# Fitting a helical minibinder to shikimate dehydrogenase

The target is shikimate dehydrogenase from Leptospira, an NADP-dependent enzyme of the pathway that makes aromatic amino acids. The site is built mostly from loops, with a few helix and strand residues alongside, and the binder is an 83-residue, three-helix protein.

Target sequence: MKTKTNQSVKTFGIVGFPLSHSLSPLIHNSIYKDRNINASYLVFETQNLNVEKIQEFRNSGILGLSVTIPHKETAFTLADKADDTSRIMKASNTLLIGPDSTYAYNTDGEGAYHSILEFSPESLKTGKVVILGSGGSARGIAFSLAVSGKIQNLLVCSRNEITAKEICLLVTKNSNVKAEPISQDVLLTRKEEISLVIHTTPLGMKGQSPGPYLPEDFFNSNMTLFDIVYNPLETPLVKTAQKAGAKIIPGSEMLLYQAMKQFELFTGISPNAEDIIKTRERLSKALENR

Starting binder: NEEEVKELAEQLESIREQLLKKEEELWSGKGPGDEEELEETKALLKKGMDLLAKYSEAAKNYSDPETAAEFADDMIYLFSFFE

Backbone model:
């Protein structure tokens, strides 16, 4: 068994402001420890992200960064190259910092896709997928599903007609998926077509007056609900779907899988099943203690 | 100082309430969902992020730094849905 005493530590981290309770260090550092990877994942509270700050990171030997509020758009703009998701979103949650260039990635949509593949791959094929909401998360998830080759029909349920139509055009321009906006009233009449519901709005998060934002009789046992809200894990919508026997993908899975892709991009090492299981348990415990 | 942290928290709570109300109205069909609504939401988000930065700086010397940090994290999480 080799020791790591003579190897330089690879340094990664998360950049944003403020960052006092990010869960990313828990995720990344736990795997580094479990797999004996000579790496460290740090928190870089950074109010102003610019060319000079990227150069400071590079000169300090920082090899990669997770990027969060408020810097995702700036990170995309500052990068020399970007993946397709970043270009579609004009925002990136990941930077790889090379000796003379930076590469931007956006792993959020892929994280949602892999969460669905893990928990309910059949839901992508047995009916139509509906995304509730039309914000940035909805856009990224829609794009990742569209280019996956795993779905045929996508509905975007939002009263924001501008952003819902933009997402649907994005999907049809980049894939063979049939995408259409749908009102809540019409969705309720078409519930029998739905196999997967993906909720992407903040409704149901801790500290607000929650309600089930779909009727109690909307869900059935042939459906899967993926609610990306993870605080709390059991939102009013999740409780409604559980009562109807629907399969649940917890919102923490998106957080987990978006970080697993970052881990692979940073280290060149694919996470294995044990890494995922242990990290899921640690993440679940951390969320309970909040 | 303690009063500044409390005042900023109240302003942030007002922003949270307005953002969530807009989202709830949009979902229930009561809001217009047009270009003007989008611009109002963007303006609230920008104001919220500016206030959060001030809150985080003021809270560095707060008597209960863990509670202040938890509040800031809750605000970050909310704001991430509107990005």
């Amino acid at each position: 068994m080799k020791t790591k005493t003579n190897q330089s530590v690879k340094t990664f981290g998360i950049v944003g402001f403020p960052l006092s309770h990010s869960l990313s260090p828990l995720i990344h550092n736990s795997i580094y420890k479990d797999r004996n990877i000579n790496a460290s994942y740090l928190v870089f509270e950074t109010q102003n992200l610019n060319v000079e700050k990227i150069q400071e990171f590079r000169n300090s030997g920082i090899l990669g960064l997770s990027v969060t509020i408020p810097h995702k758009e700036t990170a995309f703009t500052l990068a020399d190259k970007a993946d397709d998701t970043s270009r579609i979103m004009k925002a990136s949650n990941t930077l790889l910092i090379g000796p003379d260039s930076t590469y931007a990635y956006n792993t959020d949509g892929e994280g949602a896709y892999h969460s669905i593949l893990e928990f309910s791959p059949e839901s992508l094929k047995t009916g139509k997928v509906v995304i509730l909401g039309s914000g940035g998360s909805a856009r990224g998830i829609a794009f990742s599903l569209a280019v996956s080759g795993k779905i045929q029909n996508l509905l975007v349920c939002s009263r924001n007609e501008i952003t819902a139509k933009e997402i649907c055009l994005l999907v049809t321009k980049n894939s063979n998926v049939k995408a259409e906006p749908i009102s809540q009233d019409v969705l309720l009449t078409r519930k029998e077509e739905i196999s997967l519901v993906i909720h992407t709005t903040p409704l149901g998060m801790k500290g607000q007056s929650p309600g089930p934002y779909l009727p109690e009789d909307f869900f059935n046992s042939n459906m899967t609900l993926f609610d990306i809200v993870y605080n709390p894990l059991e939102t009013p919508l999740v409780k409604t779907a559980q009562k109807a026997g629907a399969k649940i993908i917890p919102g923490s899975e998106m957080l987990l899988y978006q970080a697993m892709k970052q881990f692979e991009l940073f280290t060149g090492i694919s996470p294995n099943a044990e890494d995922i299981i242990k990290t899921r348990e640690r993440l679940s415990k951390a969320l309970e203690n909040r | 100082n303690e009063e500044e942290v409390k005042e900023l928290a109240e302003q942030l709570e007002s922003i949270r309430e307005q953002l969530l109300k807009k989202e709830e109205e949009l979902w229930s069909g009561k809001g217009p969902g047009d270009e003007e609504e989008l611009e109002e939401t963007k303006a609230l988000l920008k104001k919220g992020m500016d206030l959060l930065a001030k809150y985080s700086e003021a809270a560095k010397n707060y008597s209960d730094p863990e509670t202040a940090a938890e509040f800031a994290d809750d605000m970050i999480y909310l704001f991430s849905f509107f990005e």

All structures and binding changes here come from computer prediction, and none was measured in the lab. Each trial edits the working design, meaning the best one so far, and is compared with it.

## Helices 1 and 2

Trial 1 makes W27→Y and G29→I, and the complex is predicted to be much less stable. Binder W27, in helix 1, lies against target L132, C157, Q184, L203 and Y213, and hydrogen-bonds to the Y213 backbone. Loop residue G29 only grazes target R159. The variant cannot be placed reliably on the target. Tyrosine may fill the tryptophan's space poorly, or isoleucine may strain the loop.

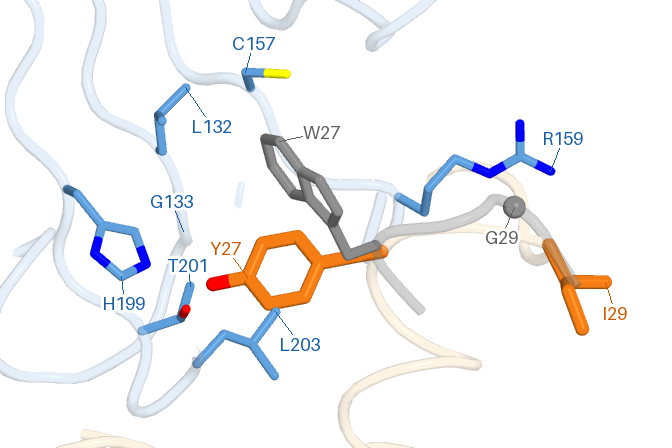
W27→Y and G29→I laid onto the earlier design's pose near target L132, C157, R159 and L203, with old side chains gray, new ones orange and target residues blue. Here and below, any dashes link polar atoms that lie close in one sampled model; the text goes by what most predictions agree on, which may be fewer bonds.

In trial 2, the E24→A, L52→I variant shows essentially unchanged predicted binding. Binder position 24 just brushes target L203 as either residue, and position 52, in helix 2, keeps its contact with target P18. Binder D74 gains a hydrogen bond to target N231, without evident benefit. Neither edit is kept.

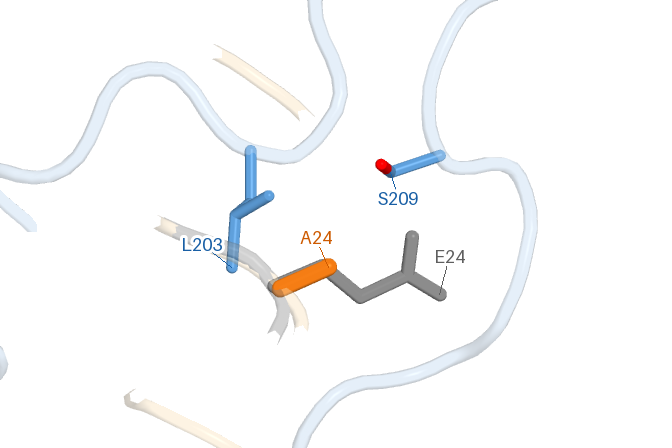
E24→A beside target L203 and S209.

## Helix 3 at the target's M205 and Y230

Trial 3 brings Y77→F and F82→Y, and predicted binding goes up. Binder Y77 rests on target M205, Y230 and N231, with a hydrogen bond to the Y230 backbone. Phenylalanine gives up that bond but keeps the packing and adds target V229, which suggests that nonpolar coverage matters more here than the hydroxyl. Position 82 meets target P202 with either ring, while binder I76 loses touch with target I69. The credit cannot be divided between the edits, and both enter the working design.

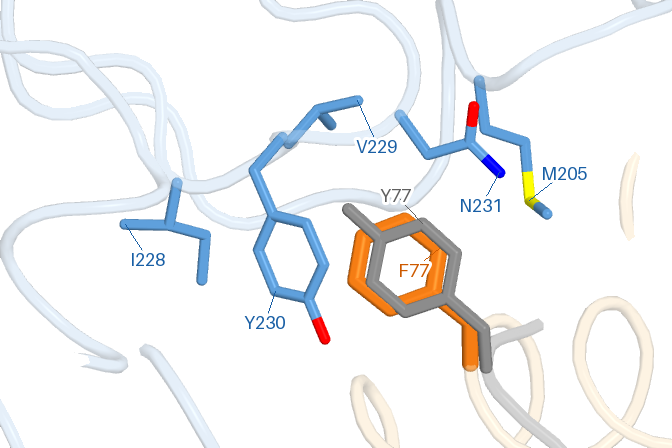
Y77→F among target M205, V229, Y230 and N231.

Trial 4's I76→A and F77→I probably impair recognition of the target, according to the model. Alanine still reaches target P18, but of the contacts F77 made, isoleucine holds only target M205. A shorter, branched side chain seems unable to span this patch. Binder S56 and E57 also lose contact with target P18 and F17, respectively.

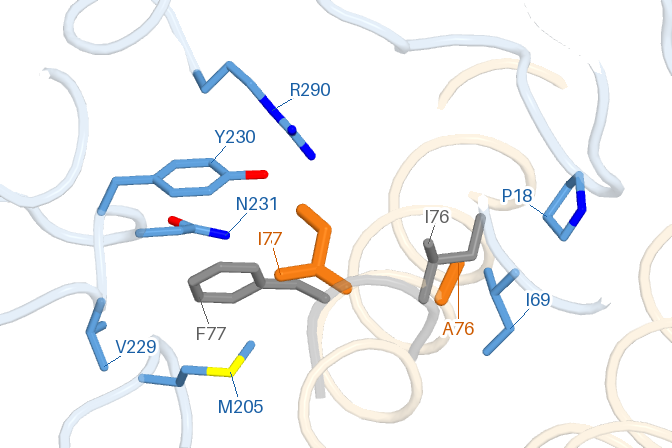
F77→I and I76→A with target P18, M205, V229, Y230 and N231.

## The ends of helices 1 and 3

For the binder carrying W27→F and S28→E, trial 5, association is predicted to be strongly disfavored. In the working design, W27 also reaches target P212 and L214, while S28 skims target Q184. The variant has no dependable pose. Phenylalanine is smaller and lacks tryptophan's ring NH, so this result and trial 1 point to a need for tryptophan, though neither changes it alone.

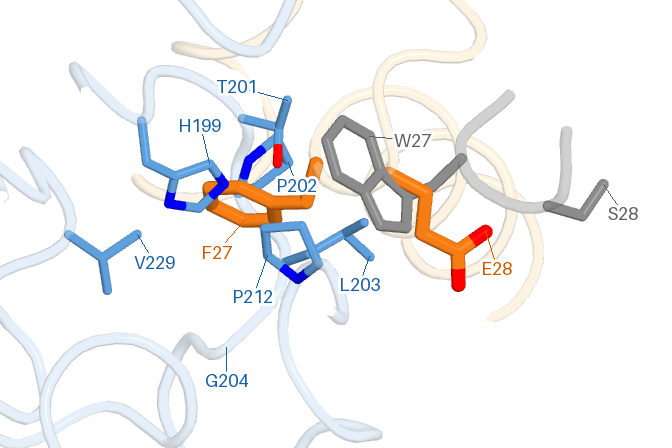
W27→F and S28→E laid onto the earlier design's pose near target T201, L203 and P212.

With trial 6's E37→Q and E83→Y, the complex is expected to be far less stable. Binder E37, in helix 2, has no consistent target contact, whereas the terminal E83 touches target I69 and forms a salt bridge with target K72. The prediction settles on no clear arrangement, so contacts cannot explain the drop. Tyrosine cannot make that salt bridge, but its bulk could also be the trouble.

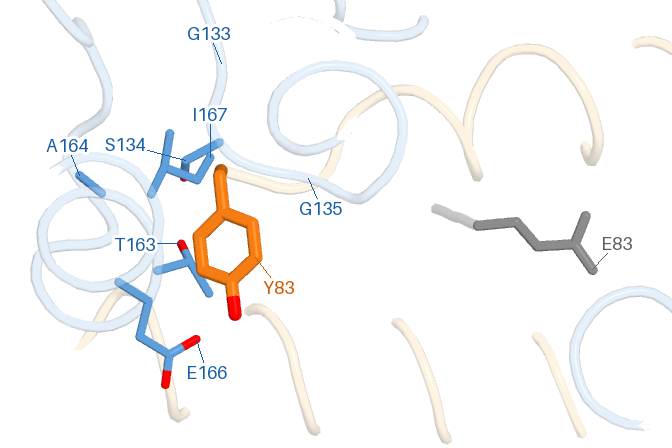
E83→Y laid onto the earlier design's pose near target G133, S134, G135 and T163.

The F81→W, E83→K variant of trial 7 shows sharply reduced predicted binding. Binder F81 nestles among target T200, T201, P202, I228 and V229. Tryptophan keeps these neighbors and adds hydrogen bonds to the T200 and T201 backbone, while K83 trades the salt bridge with target K72 for one with target E73. However, binder W27 loses its hydrogen bond to target Y213, and binder F77 leaves target N231. The larger ring may be nudging the binder out of position.

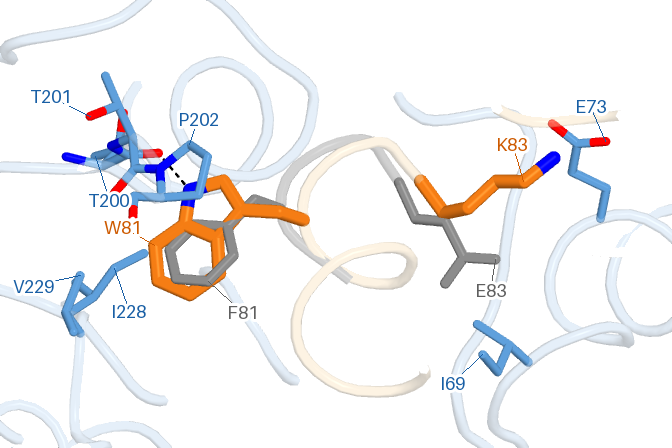
F81→W and E83→K with target E73, T200, T201, P202, I228 and V229.

## Along helices 1 and 3

Trial 8 introduces R16→K and F77→M, and predicted binding stays about level. Binder R16 has no regular partner, and lysine only grazes target K206 and Q208. Methionine preserves the contacts of F77 with target M205, V229, Y230 and N231, so a long, flexible nonpolar chain can apparently stand in for the ring. The working design retains R16 and F77.

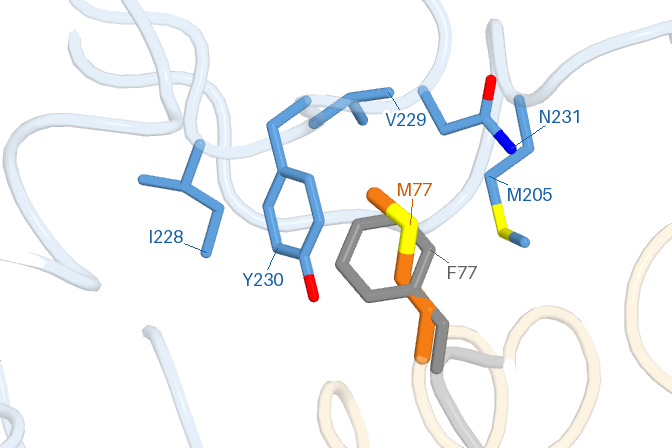
F77→M against target M205, V229, Y230 and N231.

In trial 9, the model indicates that L20→V and E66→Q probably impair recognition severely. Binder L20, in helix 1, bridges target P202 and Q208, but the shorter valine reaches only Q208. In helix 3, glutamine fails to keep the hydrogen bond from E66 to target H21. Either loss could matter, and new hydrogen bonds from binder A69 and D73 to target S20 do not appear to compensate.

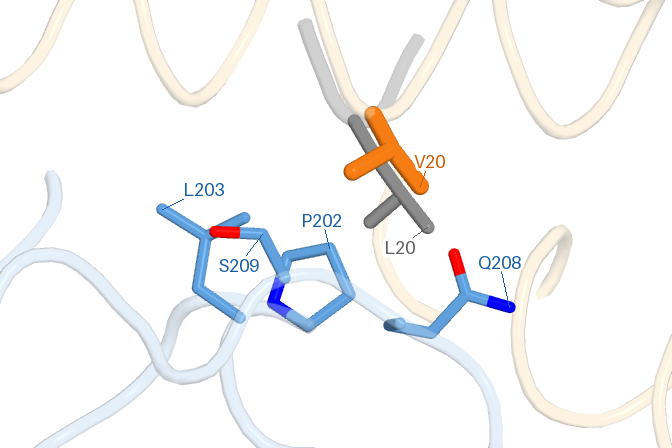
L20→V near target P202, L203 and Q208.

With A69→K and F81→Y in trial 10, computed association falls far behind that of the working design. Binder position 69 stays on target H21. Y81 keeps target T200, T201 and P202 but loses I228 and V229, perhaps because its hydroxyl is poorly accommodated near those nonpolar side chains. Binder F77 also parts from target N231, and binder Y82 from target P202.

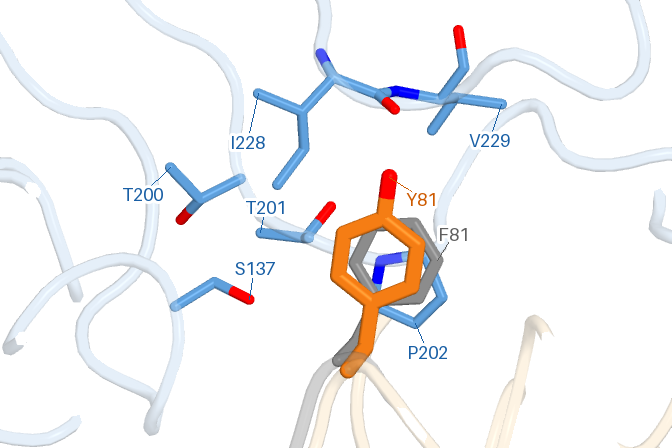
F81→Y with target T200, T201, P202, I228 and V229.

## Helix 2 and the surface around target P202

Once the binder acquires L38→Y and L52→Q in trial 11, the modelled complex is much less stable. Both leucines sit in helix 2, with L38 against target I162 and T163, and L52 against target P18. No trustworthy pose emerges. Plausibly tyrosine is too bulky for its spot, or glutamine too polar for a proline contact that isoleucine maintained.

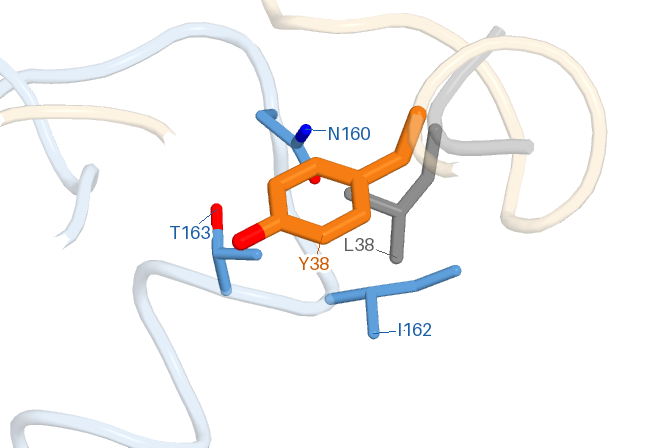
L38→Y laid onto the earlier design's pose beside target N160, I162 and T163.

Trial 12's variant, L38→Y with F81→M, shows greatly reduced predicted binding. Y38 touches target T163 but loses I162. M81 keeps the neighbors of F81, and its backbone gains a hydrogen bond to target S137, while binder F77 and E83 lose target N231 and I69, respectively. Sharing a large drop with trial 11 makes Y38 a suspect, though methionine may also fill position 81 less snugly than a ring.

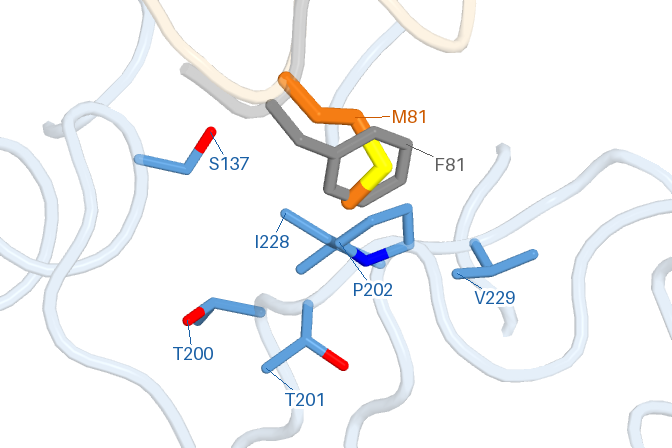
F81→M among target S137, T200, T201, P202, I228 and V229.

Trial 13 pairs L78→H with S80→G, and predicted binding drops steeply. Histidine meets target P202 and M205 as leucine did, but brings polar atoms to a nonpolar surface. Binder S80 only brushes target I69 and S137, and glycine keeps just the first, yet its flexibility could loosen the end of helix 3. Consistent with that, binder Y82 comes off target P202.

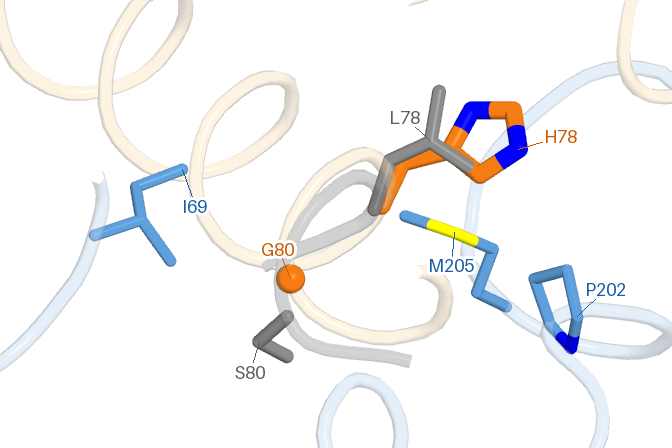
L78→H and S80→G with target I69, P202 and M205.

Going by the model, trial 14's F77→L and F81→H probably weaken recognition. L77 holds target Y230 and N231 but loses M205 and V229. H81 picks up target M205 while giving up T200 and V229. Neither new side chain reaches V229, which suggests that the smaller pair covers this nonpolar surface less well.

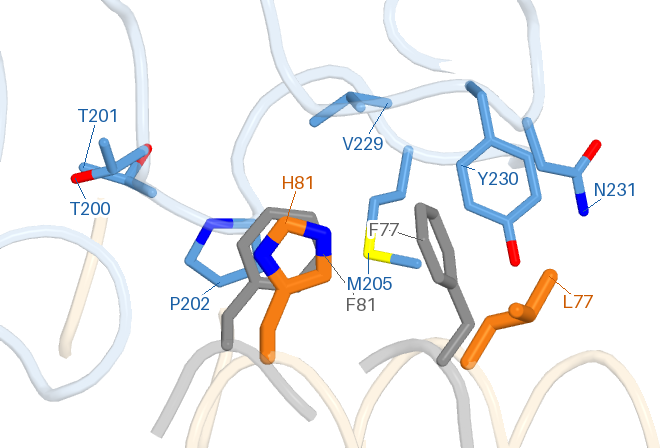
F81→H and F77→L near target T200, P202, M205, V229 and Y230.

## Around target R159 and I69

For the binder with L26→I and F79→W, trial 15, predicted association is heavily disfavored. Binder L26 leans on target R159 and N160, and F79 has only a glancing contact with target I69. The variant's position is too uncertain to show what changes. Isoleucine branches close to the backbone and may disturb helix 1, while tryptophan may crowd helix 3.

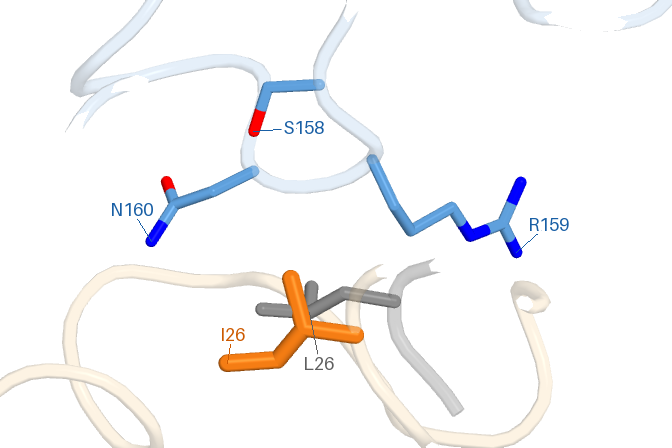
L26→I beside target S158, R159 and N160.

Given I76→V and F77→L in trial 16, the complex is expected to be less stable. Valine still touches target P18. Leucine keeps target M205 and Y230 but loses V229 and N231. As in trials 4 and 14, a shorter side chain at binder position 77 covers only part of the patch, a likely contributor to all these declines.

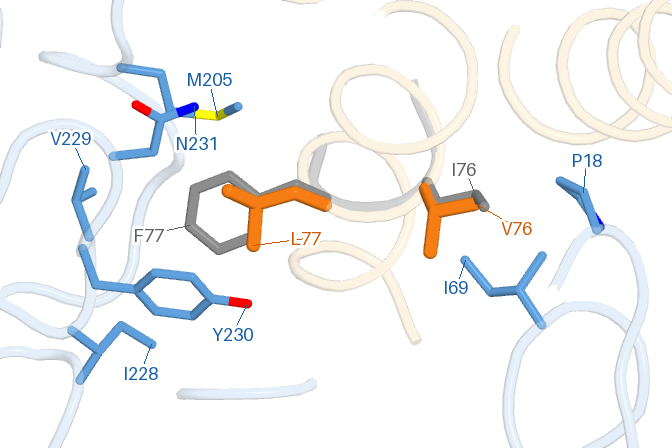
F77→L and I76→V with target P18, M205, V229, Y230 and N231.

In trial 17, the Y55→F, E83→Q variant shows improved predicted binding. Binder position 55, in helix 2, has no steady contact with the target before or after. Q83 gives up the salt bridge with target K72 and lightly touches target I69, K72, E73, M89 and G136. Elsewhere, binder D74 gains a salt bridge with target K206, binder F79 settles against target I69, and binder E57 leaves target F17. A neutral side chain may suit a spot near both a lysine and a glutamate, but F55 could be acting through the binder's own packing. Both edits are kept.

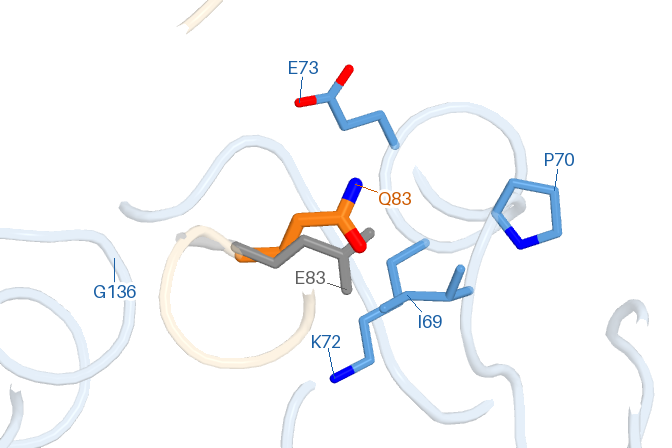
E83→Q near target I69, K72, E73 and G136.

## The interface as a whole

The best design is that of trial 17, carrying Y55→F, Y77→F, F82→Y and E83→Q. Its interface is predicted with confidence, and its computed binding is far better than the starting binder's.

Final binder: NEEEVKELAEQLESIREQLLKKEEELWSGKGPGDEEELEETKALLKKGMDLLAKFSEAAKNYSDPETAAEFADDMIFLFSFYQ

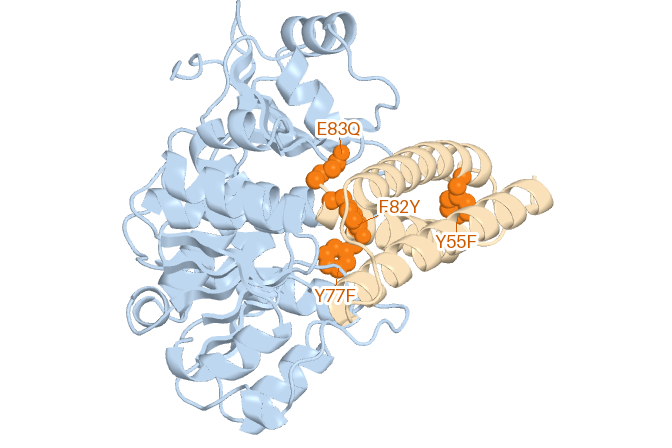
The final complex, with the target pale blue, the binder pale orange and side chains that differ from the start as orange spheres.

Because the edits come in pairs, preferences at single positions remain inferences. The predictions favor a nonpolar face on helix 3, with binder F81 among target T200–P202, I228 and V229, and binder L78 on target P202 and M205. Binder position 77 needs enough reach to span target M205 and V229–N231, which phenylalanine and methionine provide. They also favor keeping binder W27 between target L132, L203 and Y213, with leucines at binder positions 20, 26 and 38, and leucine or isoleucine at 52.

Around these anchors, the favored design has binder D73 and D74 paired with target R290 and K206, and a neutral glutamine at 83. The predictions argue against smaller rings at binder position 27, tyrosine at 38, shorter branched chains at 77 and every tested replacement for F81, even those that add hydrogen bonds.